Scientist: How does an antibody grip a largely helical surface where acidic and basic side chains sit among exposed hydrophobic ones? That is the problem at this site on bacterial methylenetetrahydrofolate reductase.

The target sequence is MVARLNSGQDLGGSPIGTAAAFSIGVGANPVAVDPERERSRFRWKVEAGAEWAITQPVFDAEALFRFLDFAEPFGIPVLAGIWPLRSLRNAEFMAHEVPGVFVPPAILARMGRWTAAEDQVKEGLAIAQELVAAVRPRVKGLQIAAPLGQVDLLEDLLGAAKGGA

The starting antibody Fv is VH: QVQLVQSGAEVKKPGSSVKVSCKASGYTFPIPYDNWVRQAPGQGLEWMGEIVTALDRLYYNEKFKAKATITADKSTSTAYMELSSLRSEDTAVYYCARIEYIAAGMKDYWGQGTTVTVSS VL: DIQMTQSPSSLSASVGDRVTITCRASQDISKHLNWYQQKPGKAPKLLIYYASVLQSGVPSRFSGSGSGTDFTFTISSLQPEDIATYFCQQLKGNPITFGGGTKVEIK

The predicted pose of the binder on its target:
């Protein structure tokens, strides 16, 4: 997919601009249902010219670490995707409706402890901050998703990423 | 691992107060959820409240809100519960329990329990 | 308050027997239910969380199932060390509430 963008084409082969303007980045899934297939696809992406990778949203730091151990010999930077949960419903949506994402039952239990929306947002931020602290020593960067209306959440997460040593 | 050590048994007169402590030793990461649970003699378990100091949250079971005061000292890793205006029906074992969420799982730690006996 | 109705209140079984304990919530709690074991004179110990997830270090003979209002806890092959009182606990609503307990004994 990304290699086609650098060839100046979209996924359908249509020109999208100057090919030399893009670095090659790819997606990766540390919790893929078939880990052997995911690892083979990652190897192919790097052989095809991938210069960096971004993971699917991480909710299990240990799964990410196992993937990073595999990916390390390829020598490209890996960025961890961090998606702050807004609510129990949002966590359930991520767990059940978003392909390639795994939300551990413990996180669902944790989010479900609270009924008030304000408390659920605080819990989702706490989870994201813990994940940032756990993964940042092993990755070259973070890709933090900020759904509409969550600018304050981003500021707190960026604070955790800078000072959460 | 985390160990929770509670203060010793107390024998109290009606109308007095008691403060039970719960000191955690060991690592306290991720964010600890400190709970208080009581068990009257021969009875089941009753949740009294939860304090999550790192999130600035404190919740009481309304049944106990006038009876119990839950606090914590983050610098000493110690949670407290003070029971006021003690009555004979406050006789119970009081447990502190810490819930920690770990990535794909969670862990619970319980203190040994503090027996509070209220007798005239 | 969400009431948790646990049954039976006590049971006796032989070593090797399958033991089943049920809890019913007074309203939908999804999967926000835990199972605890409490041995005499001891604090409770978490066995199962989120209705069916086995706590680390807990033997595989313990299991839980259910969602909504009806939940089941099973010991597939009772062992002598399983003599205890078992409690369900809901965490969907405040206050957190426990079932009344099930005392399990060996015949």
């Amino acid at each position: 997919m990304v290699a086609r963008l650098n060839s100046g084409q979209d996924l359908g082969g249509s020109p999208i601009g100057t090919a030399a303007a893009f670095s090659i980045g790819v997606g990766a899934n540390p919790v893929a249902v078939d880990p052997e297939r995911e690892r083979s696809r990652f190897r192919w992406k790097v052989e095809a010219g991938a210069e960096w990778a971004i993971t699917q949203p991480v909710f299990d730091a240990e799964a990410l670490f196992r993937f990073l151990d595999f990916a390390e010999p390829f020598g490209i930077p890996v960025l961890a995707g961090i998606w702050p949960l807004r609510s129990l419903r949002n966590a359930e949506f991520m767990a059940h409706e978003v392909p390639g994402v795994f939300v551990p039952p413990a996180i669902l239990a944790r989010m479900g402890r609270w009924t008030a929306a304000e408390d659920q947002v605080k819990e989702g931020l706490a989870i994201a901050q813990e994940l940032v602290a756990a993964v940042r020593p092993r990755v070259k960067g973070l890709q933090i998703a900020a759904p509409l209306g969550q600018v304050d959440l981003l500021e707190d997460l960026l604070g955790a990423a800078k000072g959460g040593a | 691992q985390v160990q929770l050590v509670q203060s010793g048994a107390e024998v109290k007169k009606p109308g007095s107060s008691v403060k039970v402590s719960c000191k955690a030793s060991g690592y306290t990461f991720p964010i600890p959820y400190d709970n208080w649970v009581r068990q009257a003699p021969g009875q089941g378990l009753e949740w009294m409240g939860e304090i999550v100091t790192a999130l600035d949250r404190l919740y009481y079971n309304e049944k106990f809100k006038a009876k119990a005061t839950i606090t914590a000292d983050k610098s000493t890793s110690t949670a407290y519960m003070e029971l006021s205006s003690l009555r004979s029906e406050d006789t119970a074992v009081y447990y502190c329990a810490r819930i920690e969420y770990i990535a794909a799982g969670m862990k619970d730690y319980w203190g040994q329990g503090t027996t509070v006996t209220v007798s005239s | 308050d969400i009431q948790m109705t646990q049954s039976p209140s006590s049971l006796s079984a032989s070593v090797g027997d399958r033991v089943t304990i049920t809890c019913r919530a007074s309203q939908d709690i999804s999967k926000h239910l835990n199972w605890y074991q409490q041995k005499p004179g001891k604090a409770p110990k978490l066995l199962i969380y989120y209705a069916s997830v086995l706590q680390s270090g807990v033997p595989s003979r313990f299991s839980g199932s259910g969602s909504g209002t009806d939940f089941t806890f099973t010991i597939s092959s009772l062992q002598p060390e399983d003599i205890a009182t078992y409690f369900c606990q809901q965490l969907k609503g405040n206050p957190i509430t426990f079932g009344g307990g099930t005392k399990v004994e060996i015949k």

Colleague: Charged groups need partners to replace the water they lose, while nonpolar surfaces need a close fit. Every structure and outcome here is computed, and none is confirmed by experiment. Numbering runs sequentially along each chain. Antibody residues are marked heavy or light, and unmarked ones belong to the target. Each variant is compared with the parent, the best design so far.

Scientist: What does heavy L55->I / light K92->E do?

Colleague: It is computed to be strongly unfavorable. In the parent, heavy L55 in CDR-H2 grazes E123 and A126, while light K92 in CDR-L3 brushes L88, G112 and T115. The variant has no reliable placement, and such faint contacts do not reveal whether the altered branching or the charge reversal is responsible.

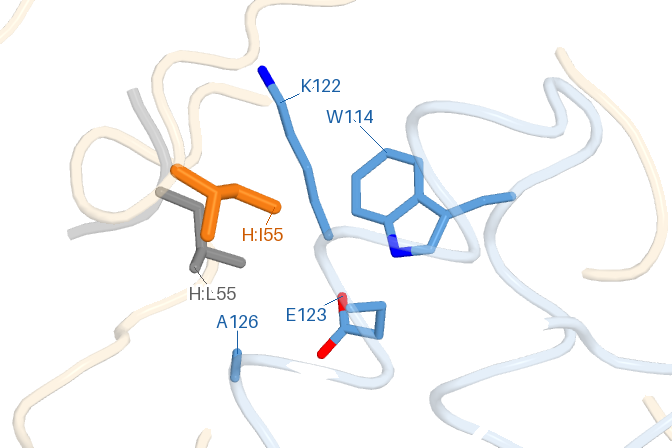
Heavy L55->I is shown near W114, K122, E123 and A126, with the old side chain gray, the new one orange and target residues blue. These views use one predicted model apiece and draw its polar contacts as dashes; a bond that most other predictions lack is treated as absent in the text.

Scientist: And heavy Y33->Q / heavy R57->Y?

Colleague: That pair is predicted to diminish binding sharply. Heavy Y33 in CDR-H1 hydrogen-bonds to R110 and E123. Heavy R57 in CDR-H2 lies against W114 and D119, bonds to the D119 backbone and forms a salt bridge with E123. The variant's position is uncertain, but shortening one partner of E123 and neutralizing another could plausibly loosen this region.

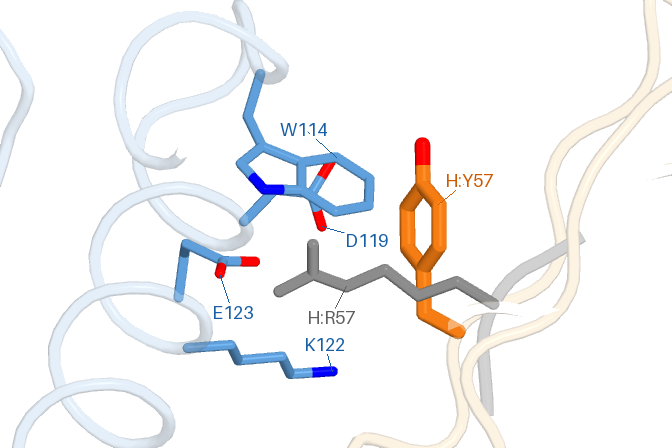
Heavy R57->Y appears beside W114, D119, K122 and E123.

Scientist: What about heavy R57->Y / heavy Y59->F?

Colleague: This is also computed to be strongly unfavorable. Heavy Y57 still rests against W114 and D119, but lacks the arginine's salt bridge and backbone hydrogen bond. Nearby, heavy Y59 touches W114 and hydrogen-bonds to D119, whereas phenylalanine, without the hydroxyl, makes no lasting contact. Packing alone seems a poor replacement for these polar links, though the two substitutions cannot be separated.

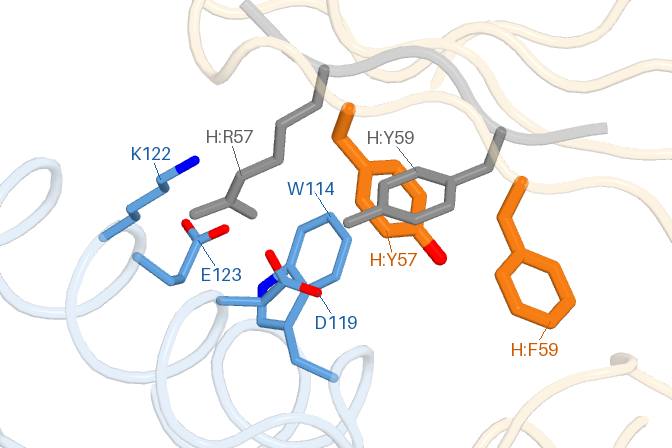
Heavy R57->Y / heavy Y59->F is drawn with W114, D119, K122 and E123.

Scientist: How does heavy Y33->R / heavy A104->V fare?

Colleague: It is predicted to diminish binding. Heavy R33 forms a salt bridge with E123, but puts a positive charge near R110, to which the tyrosine hydrogen-bonds. Repulsion may outweigh the new attraction. Heavy position 104 in CDR-H3 has no persistent target contact as either alanine or valine.

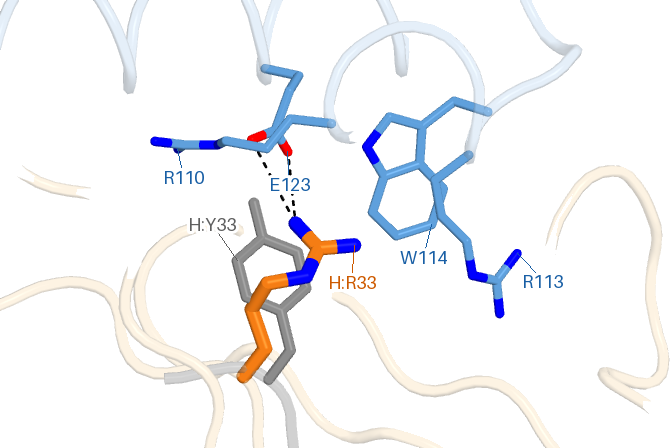
Heavy Y33->R is shown among R110, R113, W114 and E123.

Scientist: What happens with heavy Y59->V / light Y50->R?

Colleague: Predicted binding is greatly diminished. The variant gives up both the heavy tyrosine that meets W114 and D119 and the CDR-L2 ring that covers P105, L108 and A109. No dependable arrangement emerges. Valine cannot supply the hydrogen bond, and arginine probably suits that nonpolar patch poorly.

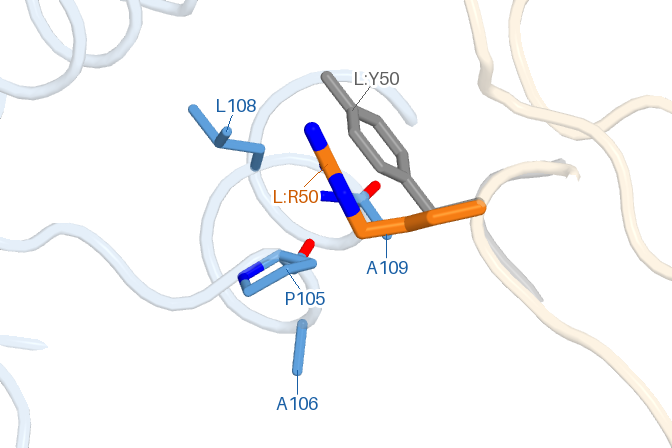
Light Y50->R is shown near P105, A106, L108 and A109, with the variant overlaid on the parent's pose.

Scientist: And heavy I31->M / heavy Y33->Q?

Colleague: The combination is computed to be unfavorable. In CDR-H1, heavy I31 leans on E130, while methionine meets A126 instead. Heavy Q33 hydrogen-bonds to R113 in place of the tyrosine's links to R110 and E123. The new contacts apparently do not repay the lost ones, though either substitution could carry the cost.

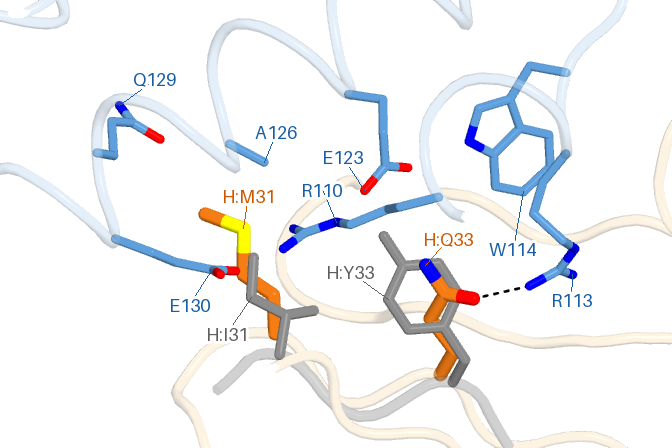
Heavy I31->M / heavy Y33->Q appears with R110, R113, E123, A126 and E130.

Scientist: What follows from heavy P30->G / heavy Y101->Q?

Colleague: They are predicted to diminish binding severely. Heavy P30 in CDR-H1 sits against E130, and heavy Y101 in CDR-H3 against R110. The variant cannot be placed with confidence. Glycine may make its loop more flexible, and glutamine lacks a broad aromatic face to lay against arginine.

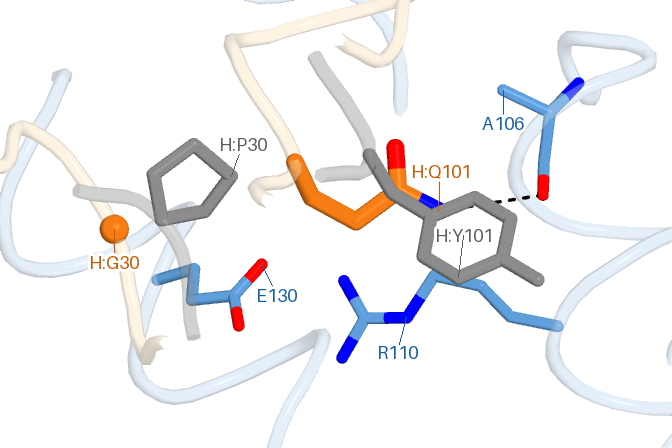
Heavy P30->G / heavy Y101->Q is drawn with A106, R110 and E130.

Scientist: How about heavy Y33->D / light Y50->Q?

Colleague: The computed effect is strongly unfavorable. Aspartate might complement R110, but it would also bring negative charge toward E123, the other partner of heavy Y33. Light Q50 would offer less nonpolar surface to P105, L108 and A109. Both explanations are inferred from the parent, since the variant's geometry is unresolved.

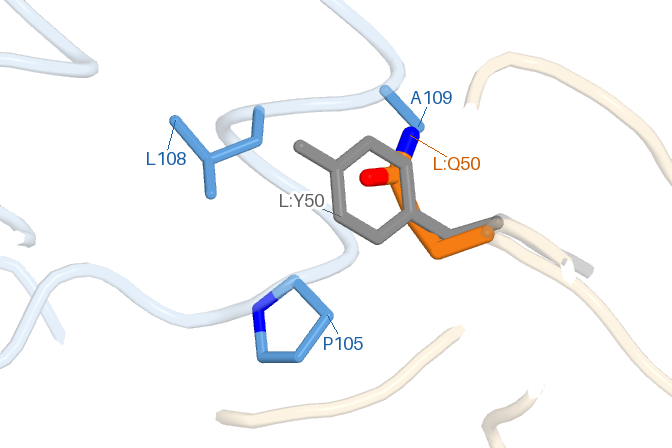
Light Y50->Q is shown beside P105, L108 and A109.

Scientist: What does heavy I31->T / light H32->F do?

Colleague: It is predicted to boost binding, and this variant becomes the parent. Heavy T31 hydrogen-bonds to E130, where isoleucine only makes packing contact. In CDR-L1, light H32 meets G112, while phenylalanine also reaches L88 and A109. Elsewhere, heavy A103 gains contact with P104, and heavy Y33 loses its bond to R110. A hydroxyl facing a carboxylate and a hydrophobic ring facing nonpolar residues both make sense, but neither can be credited alone.

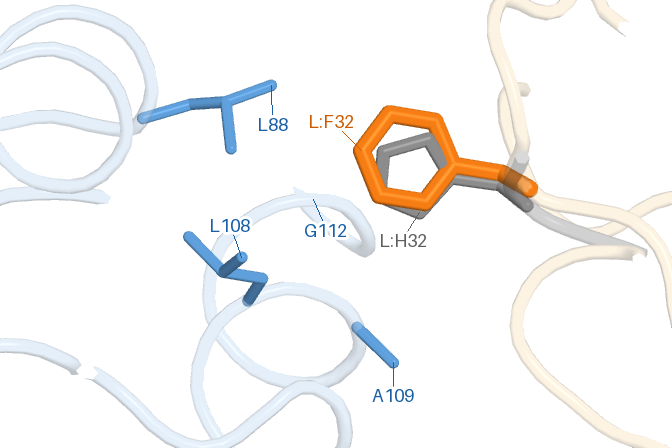
Light H32->F appears with L88, L108, A109 and G112.

Scientist: And heavy I102->T / light P95->S?

Colleague: This is computed to be favorable, so both substitutions join the parent. Heavy I102 in CDR-H3 skims A106, and threonine skims A106 and I107. Light position 95 in CDR-L3 has no stable target contact before or after, so direct contacts explain little.

Around them, the light L91 backbone gains a hydrogen bond to R113, light G93 bonds backbone to backbone with G112, and heavy Y33 settles against R113. The hydrogen bonds from heavy Y59 to D119 and from light N94 to R113 are lost in their earlier form, as is heavy A103's contact with P104. Replacing proline may let CDR-L3 present its backbone better, though that remains an inference.

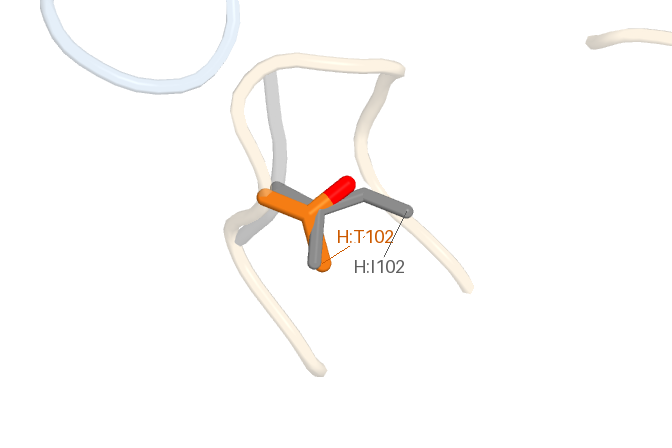
Heavy I102->T is shown with no target residue close enough to draw.

Scientist: What comes of heavy T102->S / light Y49->F?

Colleague: Predicted binding is essentially unchanged, and the parent stays. Heavy S102 keeps the faint contacts with A106 and I107. At light framework position 49, either ring rests on P105 and A106, suggesting that this tyrosine's hydroxyl contributes little.

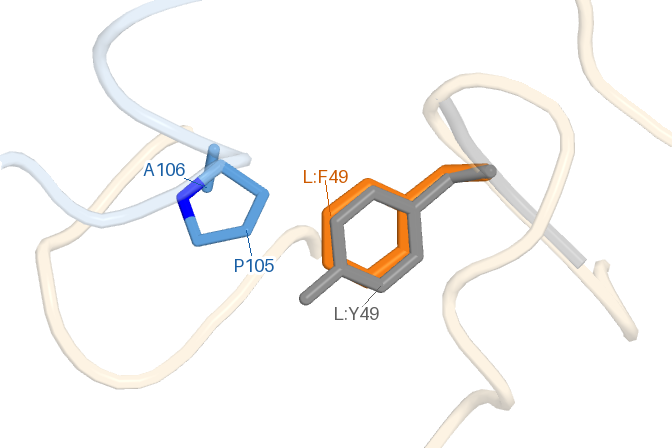
Light Y49->F is drawn next to P105 and A106.

Scientist: How does heavy Y33->L / heavy Y101->Q compare?

Colleague: It is computed to be unfavorable and is not kept. In this parent, heavy Y33 lies against R113 and W114 and hydrogen-bonds to W114 and E123, whereas leucine merely brushes W114. Heavy Y101 spans A109, R110 and R113, with its backbone bonded to R110. Glutamine instead touches A106 and R110 and bonds to the A106 backbone.

Polar links appear from heavy R57 to E118, heavy Y59 to D119 and light N94 to the T115 backbone. However, heavy T31 loses its bond to E130, heavy R57 its packing with W114, and light Y50 its packing with A109. Together, the two heavy tyrosines seem to hold the wider interface in register.

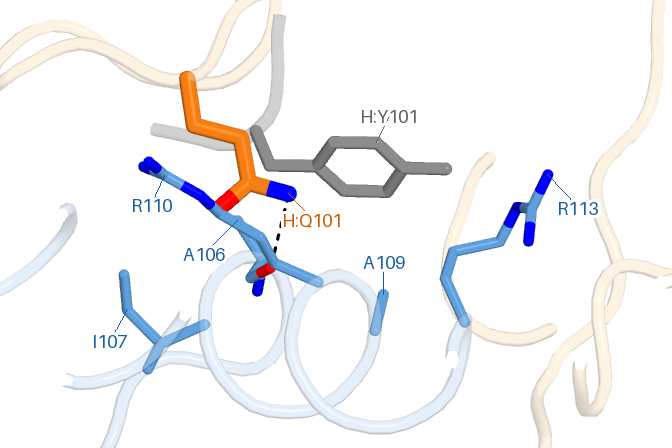
Heavy Y101->Q appears among A106, I107, A109, R110 and R113.

Scientist: What about heavy D56->Q / heavy T102->M?

Colleague: The pair is computed to be roughly neutral, leaving the parent in place. Heavy position 56 in CDR-H2 does not steadily engage the target with either residue. Heavy M102 grazes A106, where threonine also grazes I107. Both positions appear peripheral.

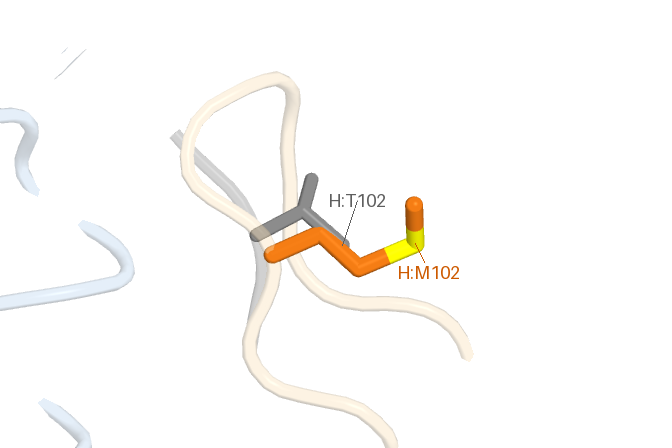
Heavy T102->M is shown without target residues, as none lies near enough.

Scientist: And heavy T31->V / light Y49->F?

Colleague: Binding is predicted to stay about the same, so the parent is retained. Heavy T31 hydrogen-bonds to R110 and E130, while valine only brushes those residues, E123 and A126. Heavy F29 also loses contact with E130, and light F49 preserves the packing on P105 and A106. The contacts do not explain why those losses cost so little, which cautions against treating the threonine's bonds as essential.

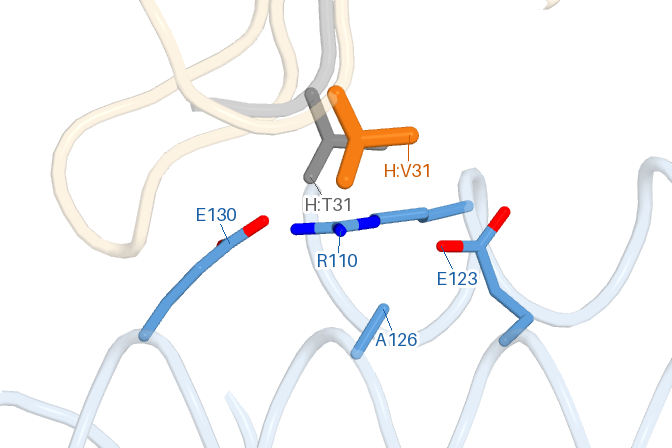
Heavy T31->V is drawn with R110, E123, A126 and E130.

Scientist: Which design is best overall?

Colleague: The one carrying heavy I31->T / heavy I102->T / light H32->F / light P95->S. It is computed to be far more favorable than the start, with a confidently modelled interface.

Its sequence is VH: QVQLVQSGAEVKKPGSSVKVSCKASGYTFPTPYDNWVRQAPGQGLEWMGEIVTALDRLYYNEKFKAKATITADKSTSTAYMELSSLRSEDTAVYYCARIEYTAAGMKDYWGQGTTVTVSS VL: DIQMTQSPSSLSASVGDRVTITCRASQDISKFLNWYQQKPGKAPKLLIYYASVLQSGVPSRFSGSGSGTDFTFTISSLQPEDIATYFCQQLKGNSITFGGGTKVEIK

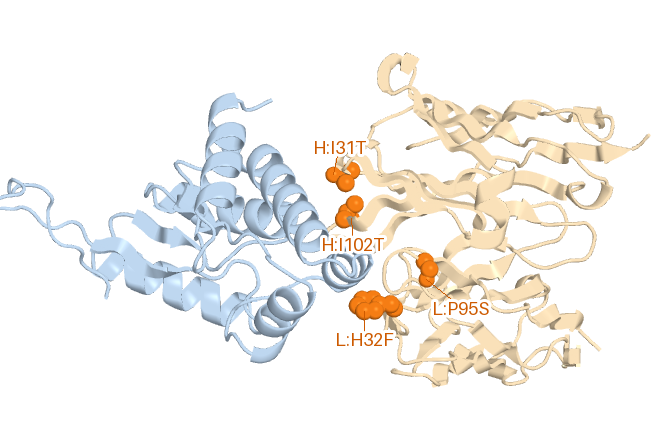
The whole final complex shows the target in pale blue and the antibody in pale orange, with side chains that differ from the start as orange spheres.

Scientist: So what does this target want from a binder?

Colleague: The predictions favor aromatic cover along the stretch from P105 to W114. That means tyrosine at light 50, tyrosine or phenylalanine at light 49, and phenylalanine at light 32 over the nonpolar residues, with tyrosines at heavy 33, 59 and 101 around R110, R113 and W114. They also favor keeping heavy R57 near acidic D119 and E123. In the best model, R113 is held by a salt bridge from heavy E50, packing from light L91 and light I96, and backbone hydrogen bonds from a CDR-L3 with serine at light 95. Near E130, heavy 31 accepts threonine or valine, while heavy 56 and 102 tolerate some variety.

The predictions argue against a charge of either sign at heavy 33, which has both acidic and basic neighbors, and against trading the central tyrosines for nonaromatic residues. They also disfavor the variants carrying heavy P30->G or heavy L55->I / light K92->E. Because every variant pairs its substitutions, each preference at a single position remains an inference.